Editing a minibinder against FlgB

The target was the flagellar basal body rod protein FlgB.

Target sequence: MNGIYGNSLSLMTKALDGLWKRQEVISNNLANVDTPGYKSKYVTFEDALRKSLENSHTNGREGILKAIEVAPIEVKEVTGRTERLDGNNVDATDEMVEMTRATYQYQYLLNAVNHDLSRLRTVIKGN

Starting minibinder: SQAELLRQIRPLMRAVQNASSREEARRHARRLLRFLEEHRADLEAIVAAVDLPPDTRERARKDRMILYFIILMIALVHEQEEQRRAQ

Predicted starting complex, target first:
Amino acid sequence: MNGIYGNSLSLMTKALDGLWKRQEVISNNLANVDTPGYKSKYVTFEDALRKSLENSHTNGREGILKAIEVAPIEVKEVTGRTERLDGNNVDATDEMVEMTRATYQYQYLLNAVNHDLSRLRTVIKGN
Amino acid sequence: SQAELLRQIRPLMRAVQNASSREEARRHARRLLRFLEEHRADLEAIVAAVDLPPDTRERARKDRMILYFIILMIALVHEQEEQRRAQ
């Protein structure tokens, strides 16, 4: 029940949660494209997951599952981007880039959850 | 046709995904956004035929970027269905 496939499923479930949050944040950025002073947000997930896994590597499978479960999905403010006169820094082109990439991440992970991991090669081959 | 529109969106999406720099990704994203804007009415028809949760449908109606997100999802699902049927 909790073999190598179990760790992969836990990772995929956590990644889907991160992708959902990412889509929510992108939608909020776009909804606020005309809101004075609004700062675009982004999700930090993949780095947080990697750090959590590195910090809890010590005791095999149980440590890995715990690290996956506790890895934070954090929302942070975009900095260093050009701001408009009203302080708003939402950029529709940047949001479209993020939306496109998130769409691929979502479909990739959804397919992996729905299929045996040994068949994942077929989906990836289109790249 | 609707299927042809979805097929034309895919290479634009792949160009964004495969870009090796921020500026390259932005160039392709601009092309994708322009294409979506040029075909907006046809894309609205595609989404109208999809069974969506009511609050998602309302958001797509009010916000064209949400409409476009749903279209990108549909384009990838459509690609997956074509690949499944070809096997």

All structures and binding effects here were predicted by computation, and none was measured in an experiment.

1. Following L32Y, M65Y and F69L, the binder was predicted to hold the target less tightly than the starting design, which remained the template. The new side chains kept the old target partners: M96 for position 32, L30 for 65, and Q23 and M99 for 69. However, binder M13, A29 and M73 lost contact with target T100, M96 and T103, respectively. The bulky tyrosines may have disturbed the wider fit, though no edit was tested alone.

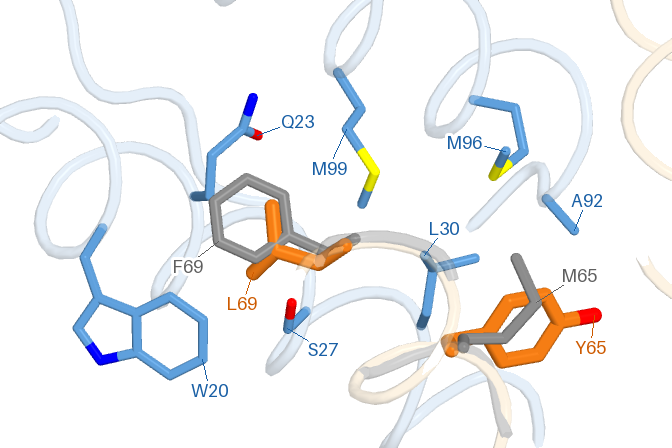
F69L and M65Y near target Q23, L30 and M99, with the old binder laid onto the new pose, old side chains in gray, new ones in orange and target residues in blue. These views use one predicted model apiece and draw its polar contacts as dashes; the discussion ignores those that don't recur across predictions.

2. Introducing Q17H gave no real shift in predicted binding. In binder helix 1, histidine lay against target Y104 as glutamine had, so its ring apparently added little. The template kept Q17.

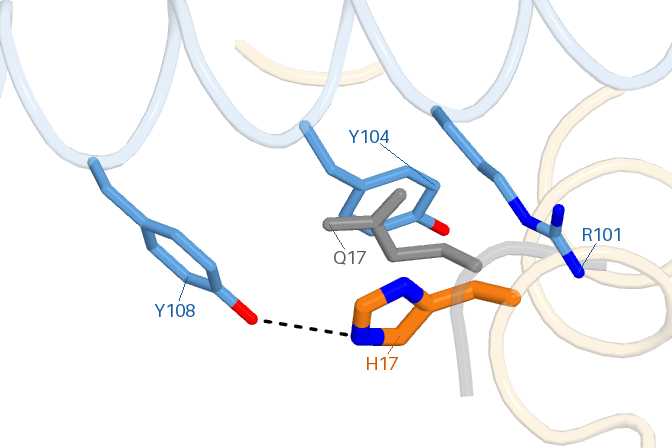
Q17H with target R101, Y104 and Y108.

3. As for R22K, modelled binding was essentially unaffected. The helix 2 arginine had formed a salt bridge with target D94, which the shorter lysine hardly reached. Binder L76 also lost a backbone hydrogen bond to target Q107, while binder R59 and F69 picked up target W20 and T103, respectively, perhaps compensating. R22 stayed.

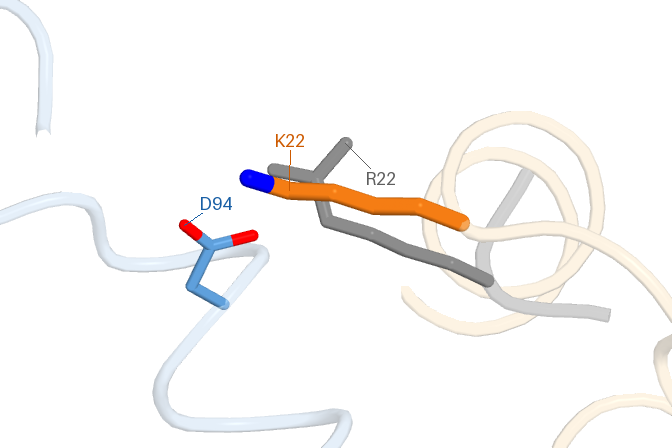
R22K with target D94.

4. The call for I66A was that predicted binding went up. This loop isoleucine had only grazed target S27. With alanine, the binder shifted and A66 settled against target Q23. Binder D63 gained a hydrogen bond to that glutamine, and binder R59 and M73 met target W20 and L19, respectively. Trimming a branched side chain probably let the surrounding surface seat better. This design became the template.

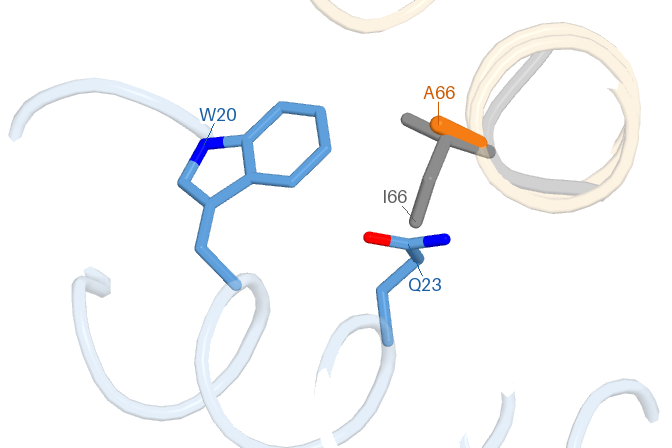
I66A with target W20 and Q23, the old binder superimposed on the new pose.

5. Relative to the template, R14E made the computed interaction neither stronger nor weaker. This helix 1 position hydrogen-bonded to target Y104 through its backbone both before and after, which likely explains why reversing the side chain's charge mattered so little. The template was unchanged.

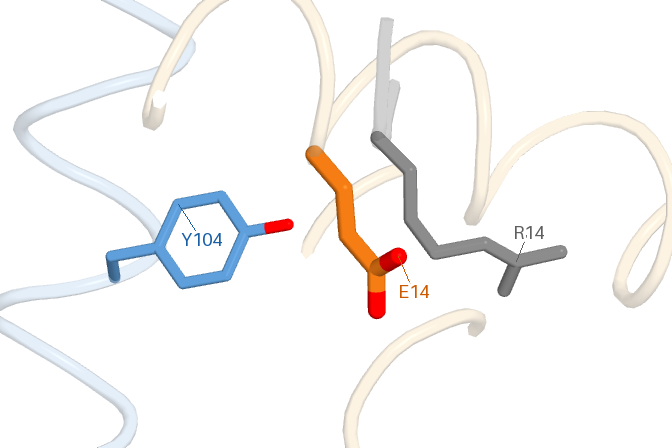
R14E with target Y104.

6. With V16H, Q17W and I70M, the binder was expected to bind far less tightly. H16 kept valine's contacts with target V97 and T100, reached R101 and hydrogen-bonded to the V97 backbone. W17 spread from target Y104 to T103 and Q107, with hydrogen bonds to T103 and the T100 backbone. Position 70 stayed on target W20. Yet binder M13 came off target T100 and Y104, and binder R14 lost its backbone bond to Y104. The two larger residues may have made their contacts at the expense of helix 1's existing fit. The set was dropped.

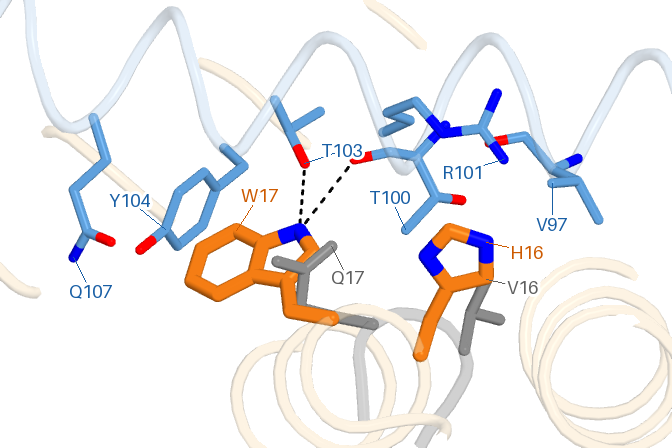
V16H and Q17W among target V97, T100, R101, T103, Y104 and Q107.

7. Introducing V16I, T56I, M65I and F69P brought an improvement in predicted binding. I16 still covered target V97 and T100, and I56 offered target W20 a more hydrophobic partner than threonine. Loop residue 65 moved from target L30 and M99 to W20. In helix 4, P69 retained target Q23 and M99 while trading L19 for S27. The binder repositioned, bringing its L33 onto target A92 and its Y68 onto target M99, although its D63 lost hydrogen bonds to target Q23 and S27 and its A66 left Q23. Better nonpolar packing plausibly outweighed those losses, but the credit belongs to the group. All four edits entered the template.

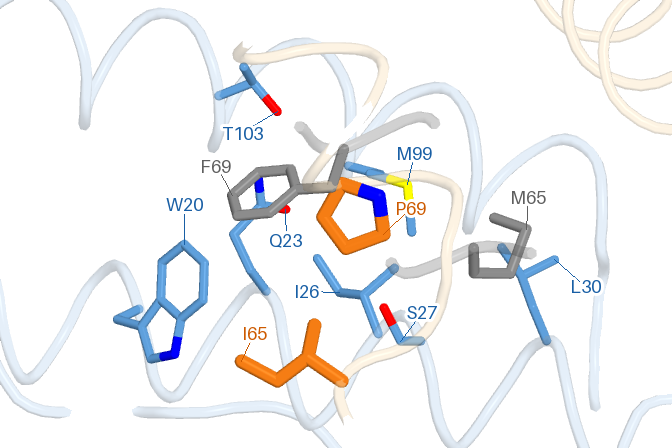
F69P and M65I with target W20, Q23, S27, L30 and M99.

8. In the case of Q17L, Y68F, P69F and M73F, modelled binding suffered. L17 and F73 kept target Y104 and Y106, respectively, but F68 made only glancing contact with target M99, where tyrosine had packed. F69 reached target L19 in place of S27, and the binder moved, restoring its D63 hydrogen bond to target S27 while taking its L33 off target A92. This resembled a partial reversal of step 7, possibly driven by the large ring at 69. The template stood.

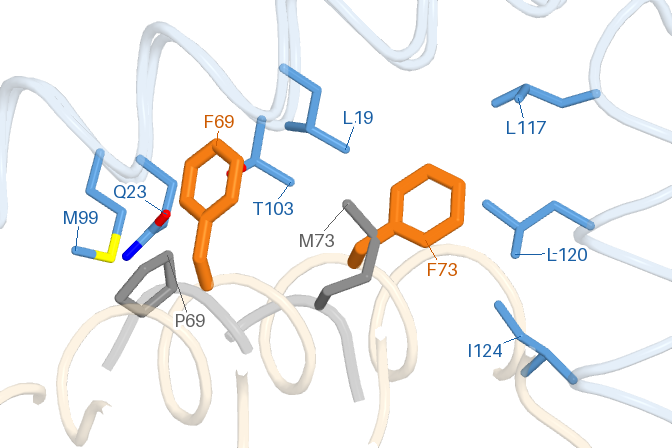
P69F and M73F with target L19, Q23, M99, T103 and L117.

9. For R14E, R64K and I65P, the prediction was that binding went up. E14 preserved the backbone bond to target Y104, and loop position 64 had no lasting target contact in either form. P65 gave up isoleucine's contact with target W20, while binder Y68 gained target M96. Proline may have stiffened the loop in a useful shape before helix 4, but it was not tested alone and the contacts explain little. All three edits were carried forward.

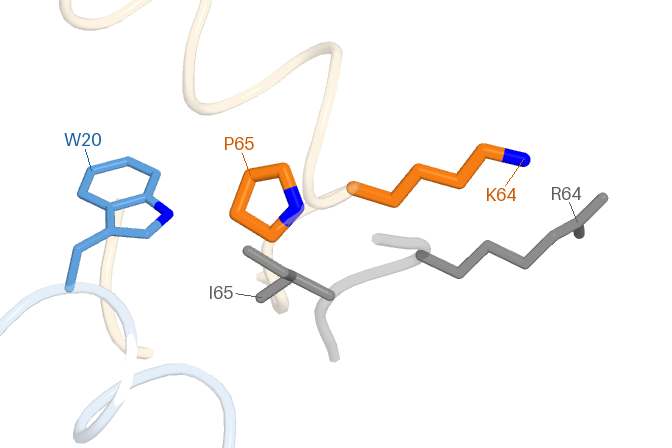
I65P and R64K with target W20.

10. Compared with the template, R26T made the predicted interaction far weaker. From helix 2, arginine had formed salt bridges with target D91 and D94 and rested on T93. Threonine, short and uncharged, only brushed T93, D94 and V97. A new contact between binder A29 and target T93 did not make up for it. As a lone edit, this was good evidence that the acidic patch favored a long, positive side chain here. R26 was retained.

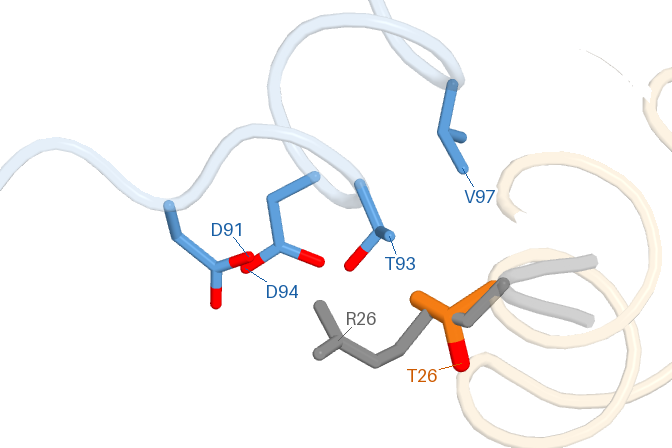
R26T with target D91, T93, D94 and V97.

11. After A49S, R59M, D63N and P69F, the binder was computed to bind less tightly. Positions 49 and 63 were marginal to the interface either way, and M59 stayed on target W20 as arginine had. F69 added target L19 and T103, and in the altered pose binder P65 met target L30. However, binder L33 left target A92, and binder Y68 left target M96 and M99. The echo of step 8 suggests that phenylalanine at 69 cost packing elsewhere, though other edits accompanied it both times. Nothing was kept.

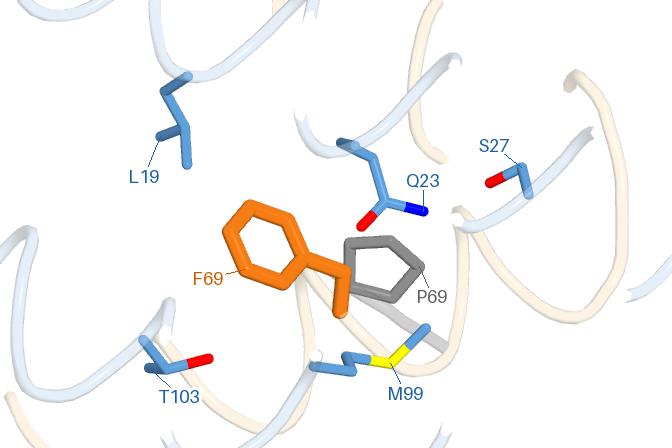
P69F with target L19, Q23, S27, M99 and T103.

12. Introducing E14R, Q17R, D51E and H78R left predicted binding about where it was. Positions 14 and 17 held their contacts with target Y104. E51 lost aspartate's faint touch on target R119 and L120, R78 lost histidine's packing against target I124, and binder Q80 gained a hydrogen bond to target N111. These changes may have been minor or may have cancelled out. The template stayed as it was.

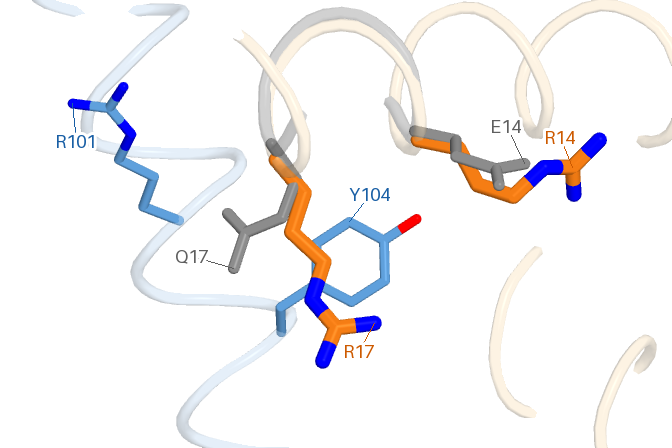
Q17R and E14R with target R101 and Y104.

13. As for R26A, R30Q, L33I and E81D, computed binding suffered badly. Q30 still lay on target T93 and I33 on target A92 and M96, and D81 even gained a salt bridge to target R121. But A26 could not bridge to target D91 and D94, and binder A25 and A29 both lost target V97. Given step 10, removing R26 was the likeliest cause, and an ion pair elsewhere was apparently no substitute. The edits were discarded.

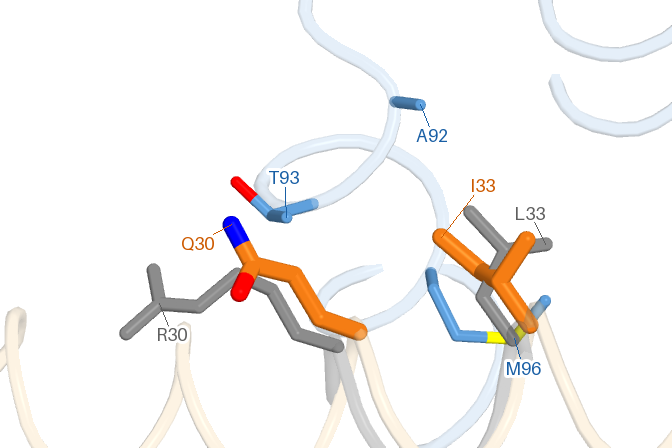
L33I and R30Q with target A92, T93 and M96.

14. The call for Q17E, M73F, L76K and E81D was that predicted binding fell sharply. E17 remained on target Y104, and position 81 had no stable partner before or after. In helix 4, M73 had contacted target Y106 and L117, and L76 had contacted target T103, Y104 and Q107, but neither replacement held a consistent contact. Burying a charge is costly, so lysine in leucine's place is a reasonable suspect, although the rigid ring at 73 could have contributed. The template was kept.

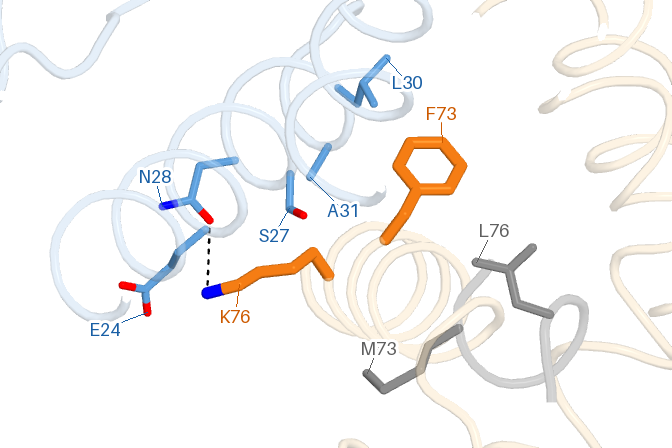
M73F and L76K with target E24, S27, N28, L30 and A31, the old binder overlaid on the new pose.

15. Relative to the template, Q17H, D63N and M73P weakened the modelled interaction. H17 stayed on target Y104, and N63 merely skimmed target A31. P73 touched target T103 but gave up methionine's reach to Y106 and L117, and binder I56 lost target W20. Proline is short and lacks a backbone NH, so it may have both removed packing and strained helix 4, being farther along it than P69. None of these edits was adopted.

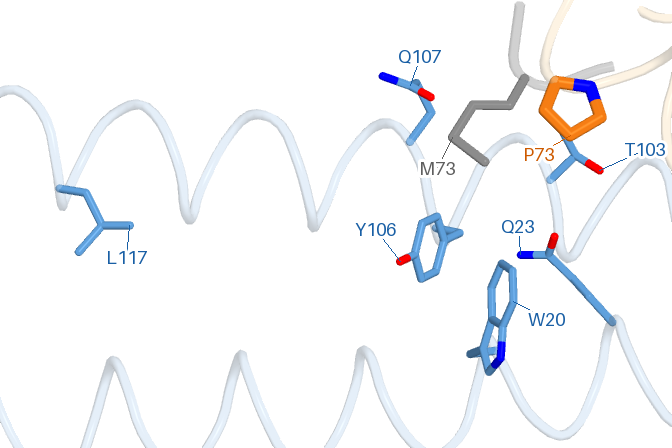
M73P with target W20, T103, Y106 and L117.

16. Following R10N, A49P and D63E, the binder was predicted to bind far less tightly. In the template, R10 hydrogen-bonded to target Y104, A49 lay just within reach of target V123, and D63 had no regular partner. The variant could not be placed reliably on the target, so its contacts are unknown. Losing the hydrogen bond or disrupting helix 2 with proline are only guesses at the cause. The template did not change.

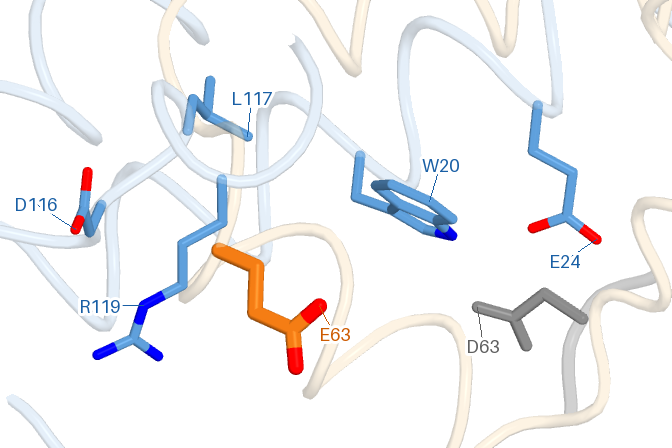
D63E with target W20, E24, D116, L117 and R119, the variant laid onto the earlier design's pose.

17. Introducing Q17H alone into this template produced a decline in predicted binding. Histidine again replaced glutamine against target Y104, while binder Y68 lost target M96, a distant effect that the local contacts do not explain. The same edit had been neutral in step 2, so its effect seems to have depended on the rest of the design. Q17 stayed.

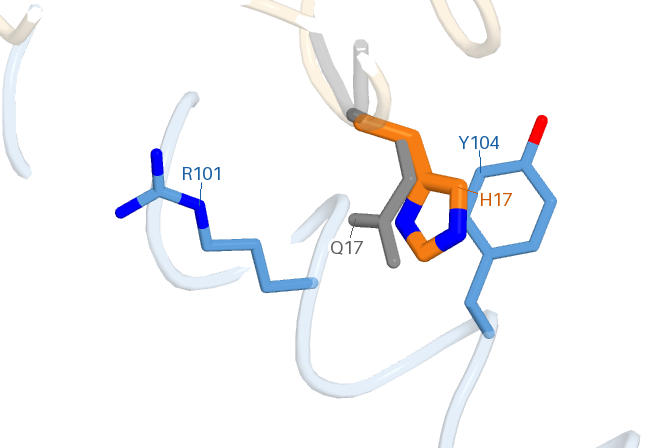
Q17H with target R101 and Y104.

The best design was the template from step 9, predicted to bind far better than the start and with a confidently modelled interface. Its net edits were R14E, V16I, T56I, R64K, M65P, I66A and F69P.

Final minibinder: SQAELLRQIRPLMEAIQNASSREEARRHARRLLRFLEEHRADLEAIVAAVDLPPDIRERARKDKPALYPIILMIALVHEQEEQRRAQ

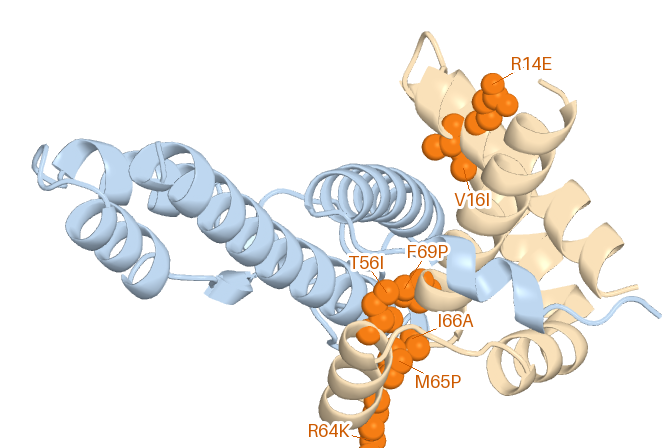
The whole final complex, with the target in pale blue, the binder in pale orange and side chains that differ from the start as orange spheres.

Against FlgB, the predictions most clearly favored arginine at binder position 26, facing target D91 and D94. The nearby salt bridge from binder R22 was more dispensable. Beyond that charged anchor, they favored closely fitted nonpolar side chains: binder M13 and I16 along target V97, T100 and Y104, small A25 and A29 against target V97, and L32, L33 and L36 around target M96. In helix 4, the preferred arrangement put Y68 on target M96 and M99, flexible M73 on target Y106 and L117, and leucines 72 and 76 along the target stretch from M99 to Q107. Binder I56, R59 and I70 covered target W20.

Around the start of helix 4, the predictions favored compact residues, namely A66 and, as parts of combined edits, P65 and P69. Binder position 14, which bonded through its backbone, accepted either charge. The clearest thing to avoid was a short, neutral residue at 26. On the less certain evidence of combined edits, the predictions also disfavored bulky rings at 16 and 17 together, a return to phenylalanine at 69, phenylalanine or proline at 73, and lysine at 76.